Researcher: How does a small protein grip a helical surface where oily side chains lie among serines and charged groups? The target is a lactose/cellobiose-specific PTS IIA subunit from Coriobacteriaceae, and the binder is an 89-residue minibinder.

Target sequence: MEMMTMSSDVQMDETQIACFSIISYVGEAKSCYMEALRAARKGEFDQARTLVEQGSAHFAEGHQAHGTLITREAATGDVPTSLLLMHAEAQLMDAESCKTYTVEFIELHEELTALRKGMAAA

Starting design: NNSEKEAAAGAGAELDTMSIVMRYFLSQAKKELAAPDDPDSPEAIARKELFKGIARPLLRYAERMIRKFPLPEEDYRGVEEGLREFIAQ

This is the structural model for those sequences.
């Protein structure tokens, strides 16, 4: 047990900072992906794809912050398990899945829109 | 720890989990930034800017959640306001 933990109860440690950084970046990514899906539901497919690209840039930052934890664990084994760490891991995986499904739903909405327009023109 | 447990218990539903984490971040960041002997030291200023860098994407997330979802709007409004004030300091 580290003597420094009592004096650092006020101070966030490097693991907490990394976890909050991951959560922050991938949370923004998820927000972009959800907004992209809503744009696609309105038929705004160029905007939807732009939002996916913006979200993917944010996700990459979160993935990079996550890499610092992986590197430290590989080097020292000194990354303690916590509910915050587990939450950060879950948010990262959730954002990755959100992107995947958003892209698929954008394509689906675009195909449905084209099909409906073809039917109306007939 | 106790702060994580209390934050989780305060949310109730999984839909509010991010707002709990945002509040936990703000509580910890404010507590830490209130503690330094010299808040104008280069180290304290750098720490504050690090926390602002974390807060800005969280603020954008809260803003989008308020606008885009039929969620408990007040849950995200409180944390949105807190993040905005924190960044402005």
């Amino acid at each position: 047990m580290e003597m420094m933990t009592m004096s650092s109860d006020v101070q966030m440690d490097e693991t907490q900072i990394a976890c909050f950084s991951i959560i922050s970046y991938v949370g923004e990514a998820k927000s972009c992906y959800m907004e992209a899906l809503r744009a696609a539901r309105k038929g705004e497919f160029d905007q939807a794809r732009t939002l996916v690209e913006q979200g993917s840039a944010h996700f990459a930052e979160g993935h990079q912050a996550h890499g610092t934890l992986i590197t430290r664990e590989a080097a020292t084994g000194d990354v303690p398990t916590s509910l915050l760490l587990m939450h950060a891991e879950a948010q990262l995986m959730d954002a990755e899945s959100c992107k995947t499904y958003t892209v698929e739903f954008i394509e689906l909405h675009e195909e449905l829109t084209a099909l409906r327009k073809g039917m109306a023109a007939a | 720890n106790n702060s994580e447990k209390e934050a989780a218990a305060g949310a109730g539903a999984e839909l509010d989990t991010m707002s709990i984490v945002m509040r936990y971040f703000l509580s910890q960041a404010k507590k830490e930034l209130a503690a330094p002997d010299d808040p104008d030291s280069p180290e304290a200023i750098a720490r504050k800017e690090l926390f602002k860098g974390i807060a800005r994407p969280l603020l954008r997330y809260a803003e989008r959640m308020i606008r885009k979802f039929p969620l408990p709007e007040e849950d995200y409004r409180g944390v949105e306001e807190g993040l905005r004030e924190f960044i402005a300091q």

Modeller: Two binder helices lie along that surface. All structures here are computed, and every change in binding is a prediction of how well a variant's interface forms, not a measurement. Each variant is built on the best design so far and compared with it.

Researcher: Take arginine in place of Pro57, which rests against target Ser24 and Glu28 from the binder's second helix. Is predicted binding up, down, or flat?

Modeller: Up, and this becomes the best design so far. Arg57 hydrogen-bonds to target Ser24 and lies against Tyr25, while binder Ile54 gives up its backbone hydrogen bond to that serine. The longer reach probably helps, as may removing a proline from a helix.

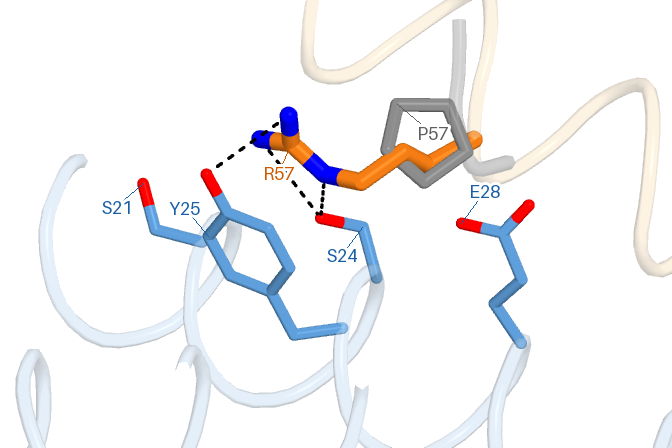
Arginine (orange) in place of Pro57 (gray), with target Ser21, Ser24, Tyr25 and Glu28 in blue. Only one of the repeated predictions is pictured each time, with dashes for its possible hydrogen bonds; the discussion ignores those that don't recur across predictions.

Researcher: Binder Arg47, on the same helix, hydrogen-bonds to the backbone of target Met12. Which direction does binding move with glutamate in its place?

Modeller: Downward, in the prediction. Glu47 makes no lasting contact with the target. A carboxylate cannot donate a hydrogen bond as arginine does, which likely explains the drop.

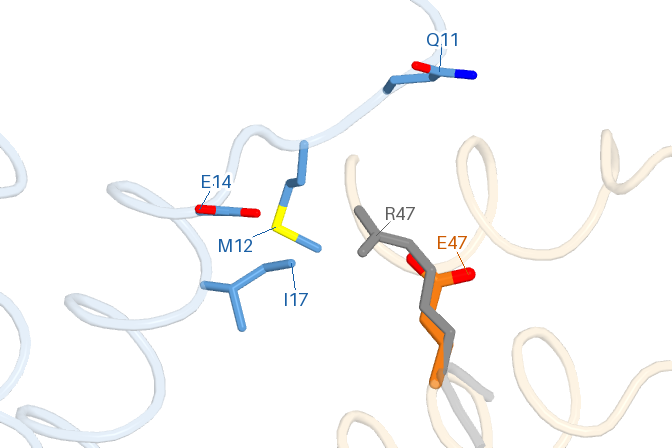
Glutamate in place of Arg47, with target Gln11, Met12, Glu14 and Ile17.

Researcher: Consider serine in place of that same Arg47, plus asparagine in place of Arg60, which forms a salt bridge with target Glu28. Gain, loss, or wash?

Modeller: A predicted loss. Asn60 manages a hydrogen bond to target Glu28, but Ser47 seems too short to reach target Met12. Either replacement could contribute.

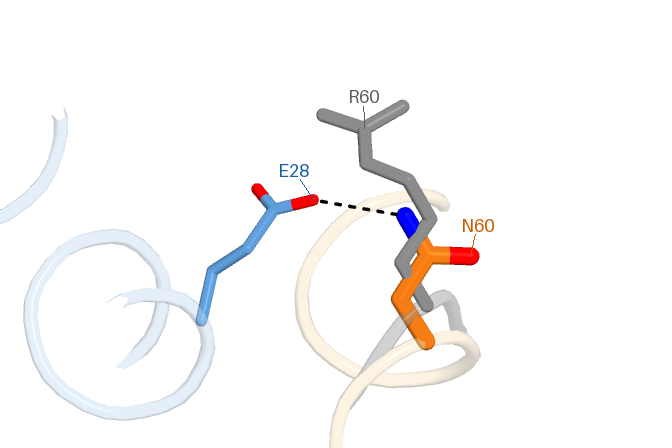
Asparagine in place of Arg60, with target Glu28.

Researcher: On the binder's first helix, Gln28 touches target Met12. Is binding preserved, improved, or reduced with asparagine in its place?

Modeller: Preserved, as modelled. The shorter amide still reaches that methionine, so the extra carbon appears dispensable. Replacements that merely tie are not carried forward.

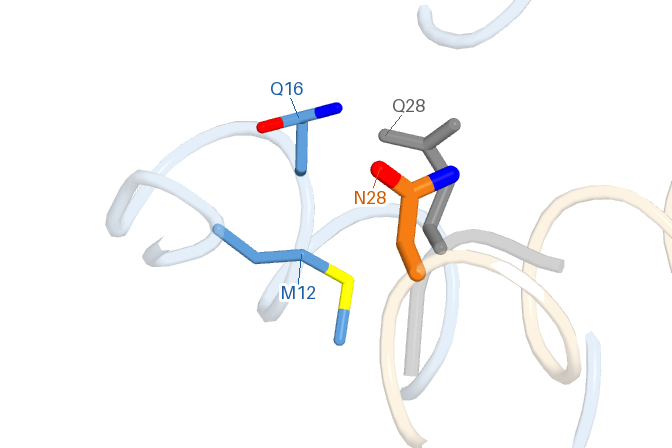
Asparagine in place of Gln28, with target Met12 and Gln16.

Researcher: Up, down, or flat for glutamate in place of Thr17, a first-helix residue that only grazes target His87?

Modeller: Predicted binding is flat. Glu17 settles against the histidine, but binder Lys31 leaves target Val10, and binder Arg67 loses its salt bridge to target Glu35. These shifts may cancel, or each may matter little.

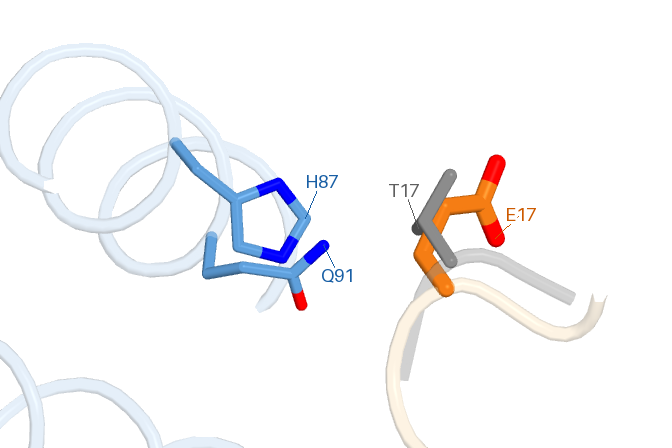
Glutamate in place of Thr17, with target His87 and Gln91.

Researcher: Where does binding go with glutamate in place of Lys31, which leans on target Val10?

Modeller: Nowhere; the prediction stays level. Glu31 touches the same valine, suggesting that this contact is indifferent to the sign of the charge.

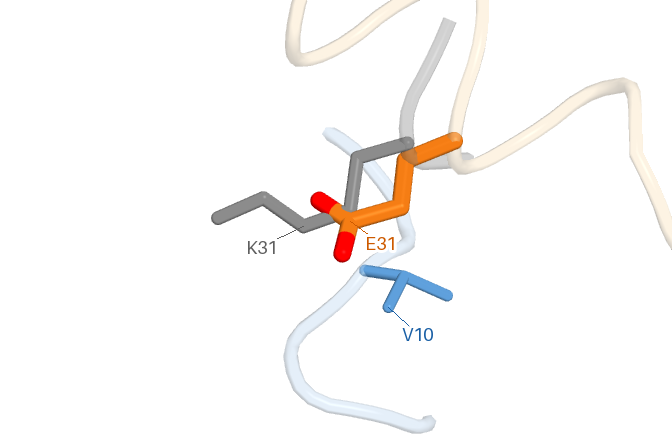
Glutamate in place of Lys31, with target Val10.

Researcher: Now proline in place of Arg60 and lysine in place of Arg64. Those arginines pair with target Glu28 and Glu35, respectively. Gain, loss, or wash?

Modeller: A computed wash. Pro60 gives up its salt bridge, while Lys64 retains one with target Glu35 and adds contact with Met34. The bridge to target Glu28 may be expendable, or new packing may compensate.

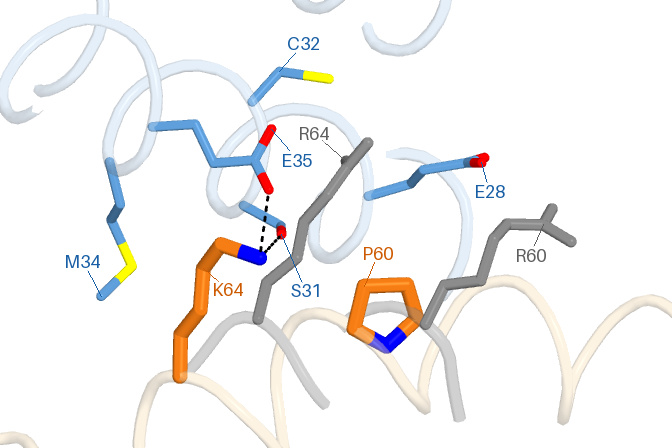
Proline in place of Arg60 and lysine in place of Arg64, with target Glu28, Ser31, Met34 and Glu35.

Researcher: What about tyrosines in place of Ala29, Lys68 and Phe69? On the target, the alanine brushes Met12, the lysine sits against like-charged Arg38, and the phenylalanine touches Met34. Is binding preserved, improved, or reduced?

Modeller: Sharply reduced, by prediction. Tyr68 contacts target Met34, Glu35 and Arg38, and the other two keep their partners. Binder Arg64 loses its hydrogen bond to target Ser31, but the contacts do not explain so large a fall.

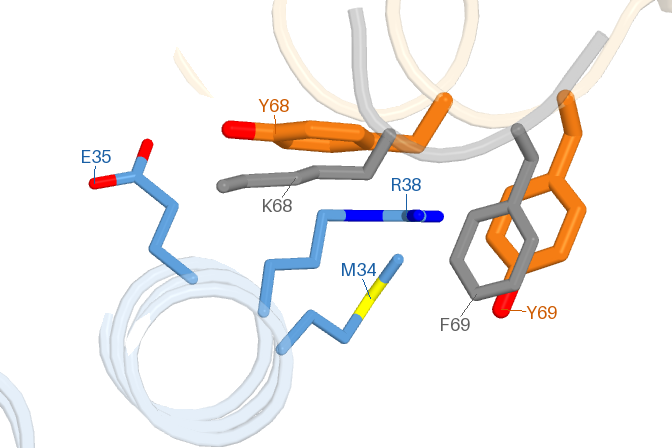
Tyrosines in place of Lys68 and Phe69, with target Met34, Glu35 and Arg38.

Researcher: Binder Ile54 nestles against target Phe20 and Ser21. With alanine in its place, is binding up, down, or flat?

Modeller: Far down in the prediction, with no reliable placement of the binder. This is the only replacement, so isoleucine's hydrophobic bulk appears important for seating the second helix.

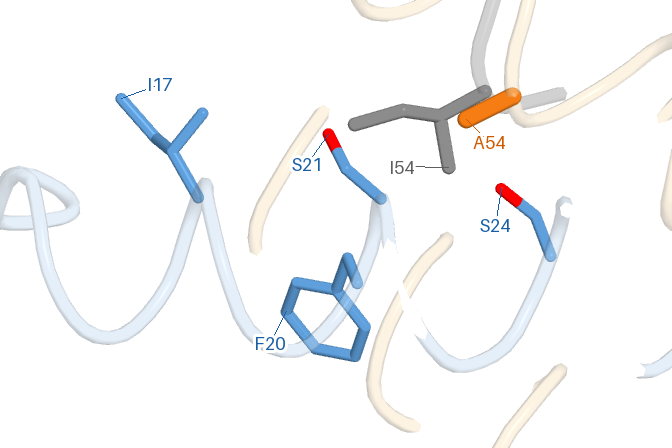
Alanine in place of Ile54, with target Ile17, Phe20, Ser21 and Ser24.

Researcher: Which way does binding move with isoleucine in place of Arg47, the hydrogen-bond partner of target Met12's backbone?

Modeller: Steeply downward, as computed, and the bound arrangement becomes uncertain. Glutamate, serine and isoleucine all lack arginine's long, positively charged donor, which is plausibly what this position needs.

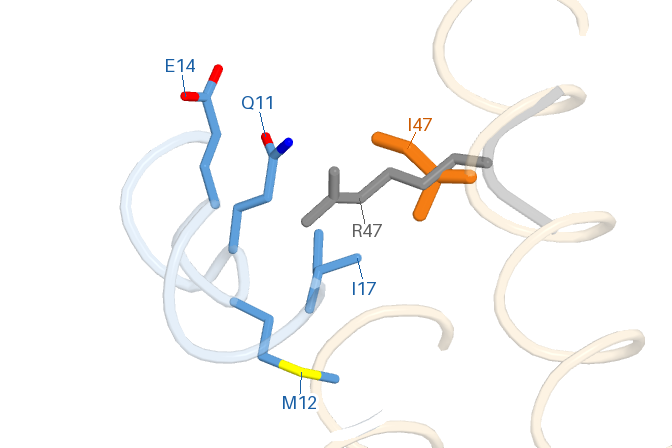
Isoleucine in place of Arg47, with target Gln11, Met12, Glu14 and Ile17.

Researcher: Take methionine in place of Val21, aspartate in place of Tyr61 and valine in place of Met65. On the target, the original valine touches Phe20, Ile23 and His87, the tyrosine covers Gly27, and the methionine skims Met34. Gain, loss, or wash?

Modeller: A large predicted loss, with no trustworthy complex to inspect. Crowding at position 21 or burying a charge at 61 could be responsible, but the three effects cannot be separated.

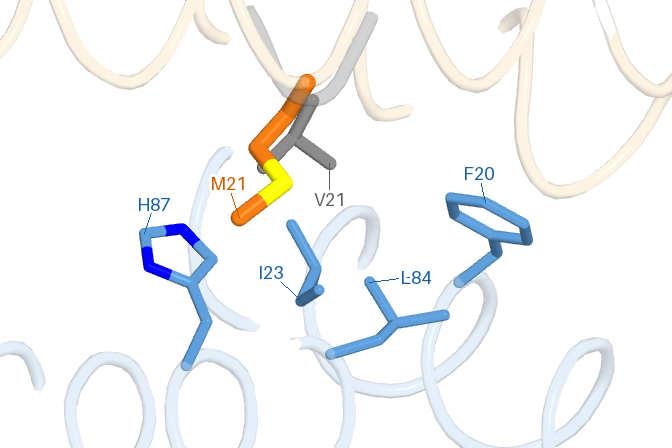
Methionine in place of Val21, overlaid on the earlier design's pose, with target Phe20, Ile23, Leu84 and His87.

Researcher: Next is valine in place of Phe25 with tryptophan in place of Gln28. Both originals touch target Met12, and the phenylalanine also meets target Phe20. Is binding preserved, improved, or reduced?

Modeller: Predicted binding is greatly reduced, and the binder has no convincing position. Valine may leave a hydrophobic gap, or tryptophan may be too large for its spot.

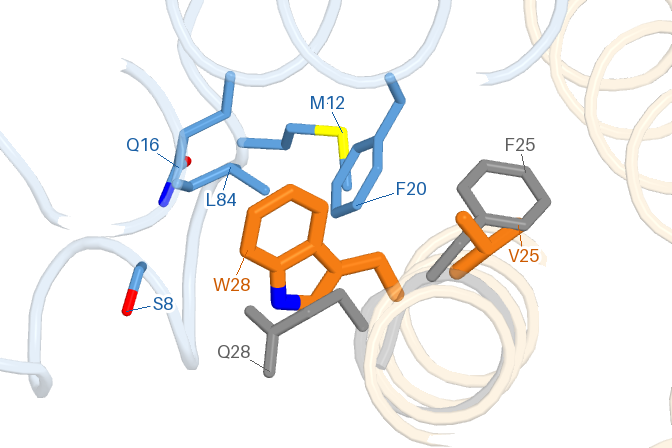
Valine in place of Phe25 and tryptophan in place of Gln28, with target Met12, Gln16 and Phe20.

Researcher: Consider aspartate in place of Glu32, valine in place of Ile54 and asparagine in place of Arg57. The originals contact target Gln11 and Met12, Phe20 and Ser21, and Ser24 and Tyr25, respectively. Up, down, or flat?

Modeller: A long way down, as modelled. Asp32 and Asn57 keep the hydrogen bonds to target Met12 and Ser24, but Val54 loses target Phe20 and Asn57 loses target Tyr25. Poorer packing on those rings is a plausible cause, consistent with the alanine result at 54, though no replacement is isolated.

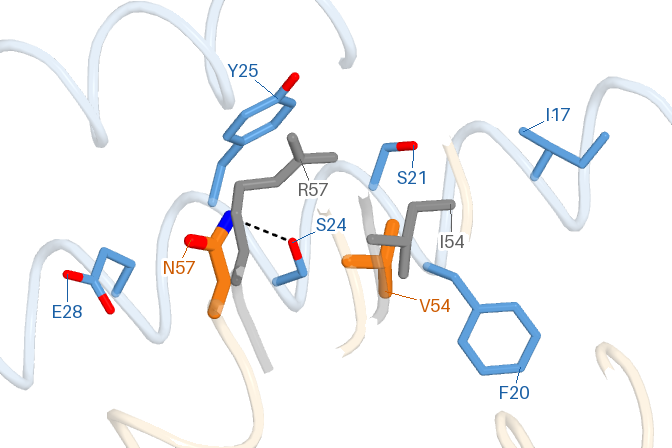
Valine in place of Ile54 and asparagine in place of Arg57, with target Phe20, Ser24, Tyr25 and Glu28.

Researcher: Binder Tyr24 hydrogen-bonds to target Gln16 and touches Phe20 and Leu84, while binder Ala35, in a loop, has no regular partner. Which direction with phenylalanine in place of Tyr24 and isoleucine in place of Ala35?

Modeller: Predicted binding moves downward. Ile35 reaches target Val10, but Phe24 retains only target Phe20. The missing hydroxyl is a reasonable suspect, although the loop replacement may share the blame.

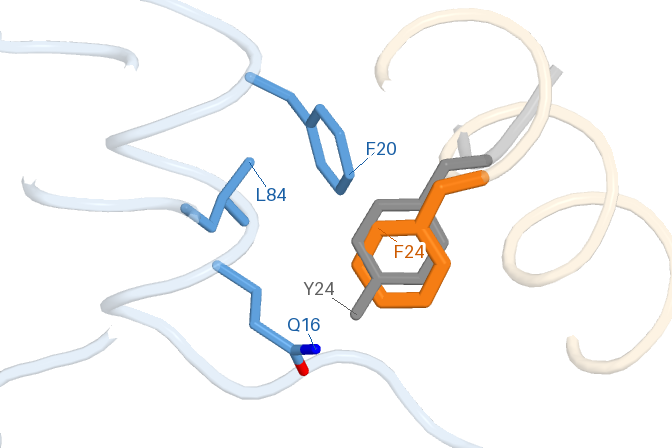
Phenylalanine in place of Tyr24, with target Gln16, Phe20 and Leu84.

Researcher: Gain, loss, or wash for phenylalanine in place of Tyr61, over target Gly27, and glutamine in place of Lys68, beside target Arg38?

Modeller: A large predicted gain, and both join Arg57 in the best design so far. Phe61 covers target Gly27 and Ser31. Gln68 hydrogen-bonds to target Glu35 and, through its own backbone, to target Arg38. Elsewhere, binder Glu14 pairs with target Lys30, though it also nears like-charged target Asp94. Relief of the lysine-arginine repulsion and a snugger ring may both contribute.

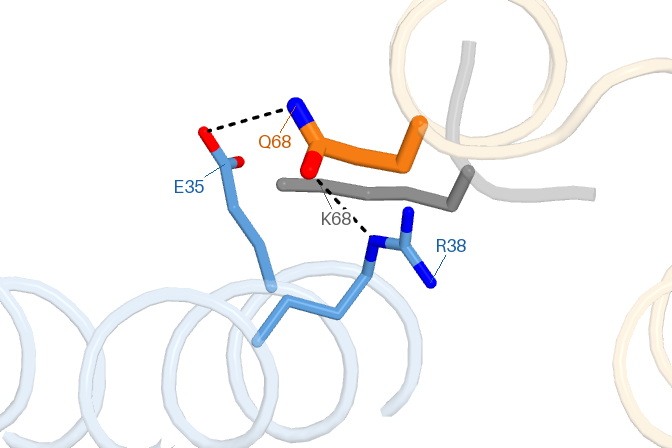
Glutamine in place of Lys68, with target Glu35 and Arg38.

Researcher: Now alanine in place of Glu32, which holds target Gln11 and Met12, and tyrosine in place of Phe61, on target Gly27 and Ser31. Is binding preserved, improved, or reduced?

Modeller: Reduced, the prediction says. Ala32 loses both partners and Tyr61 loses target Ser31. Binder Arg47 also releases target Met12 and Glu14, hinting that binder Glu32 helps organize that end, though the restored hydroxyl could also cost something.

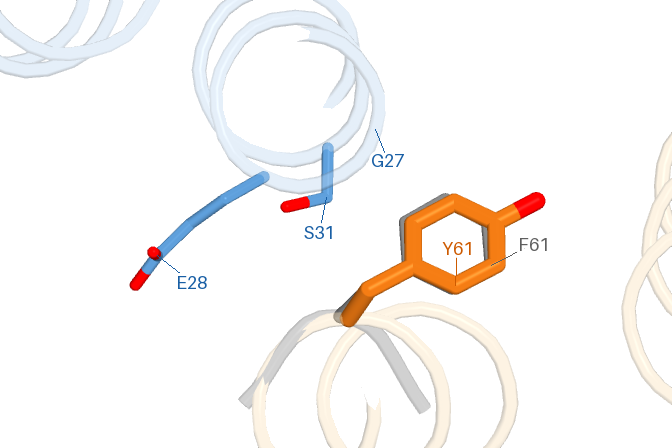
Tyrosine in place of Phe61, with target Gly27, Glu28 and Ser31.

Researcher: Take arginine in place of Asp37, a loop residue without a stable target contact; phenylalanine in place of Leu58, on target Ser24; and leucine in place of Gln68, on target Glu35 and Arg38. Up, down, or flat?

Modeller: Up in predicted binding, so all three are kept. Arg37 hydrogen-bonds to target Gln11, and Phe58 spans target Ile23 and Ser24. Leu68 gives up the hydrogen bond to target Glu35 but adds contact with Met34. Wider hydrophobic coverage and the loop contact could each help.

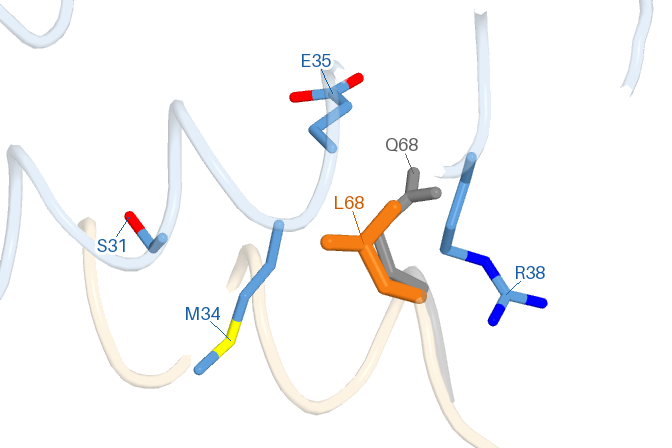
Leucine in place of Gln68, with target Ser31, Met34, Glu35 and Arg38.

Researcher: Which way with histidine in place of Ile54, lysine in place of Phe58 and serine in place of Met65? The originals cover target Phe20 and Ser21, Ile23 and Ser24, and Ser31 and Met34, respectively.

Modeller: Strongly downward, by prediction, leaving no dependable bound structure. Together, three polar replacements probably disrupt the second helix's hydrophobic face.

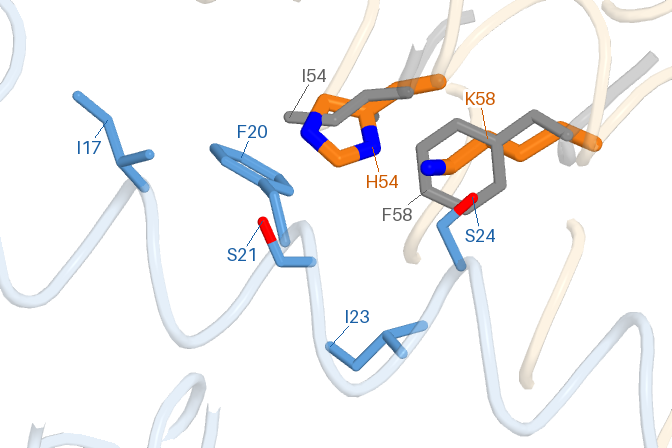
Histidine in place of Ile54 and lysine in place of Phe58, with target Phe20, Ser21, Ile23 and Ser24.

Researcher: Which design ranks best overall?

Modeller: The one carrying Arg37, Arg57, Phe58, Phe61 and Leu68. Its interface is confidently modelled, and its predicted binding is far better than the starting design's.

Final design: NNSEKEAAAGAGAELDTMSIVMRYFLSQAKKELAAPRDPDSPEAIARKELFKGIARRFLRFAERMIRLFPLPEEDYRGVEEGLREFIAQ

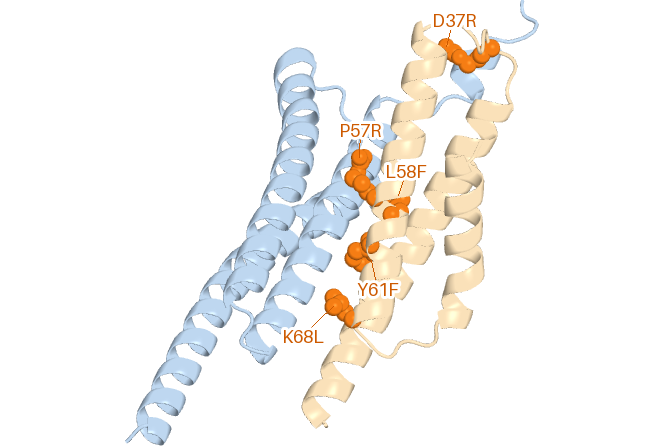
The final complex, with the target pale blue, the binder pale orange and side chains that differ from the start as orange spheres.

Researcher: What does this target want from a binder?

Modeller: The predictions favor a hydrophobic core over target Met12, Phe20 and Ile23, supplied by binder Val21, Phe25, Ile54 and Phe58, with the clearest evidence for Ile54. Beside it, they favor hydrogen bonds: binder Arg47 above all, probably helped by Glu32, to the backbone of target Met12, and perhaps binder Tyr24 to target Gln16. Binder Arg57 offers a long donor to target Ser24 and Tyr25.

Farther along, the favored designs put phenylalanine at 61 over target Gly27 and an uncharged glutamine or leucine at 68 beside target Arg38, though those replacements come in combinations. Binder positions 17, 28 and 31 each tolerate the single polar replacement tried there. The predictions argue against shrinking Ile54, losing Arg47 or making the hydrophobic face polar.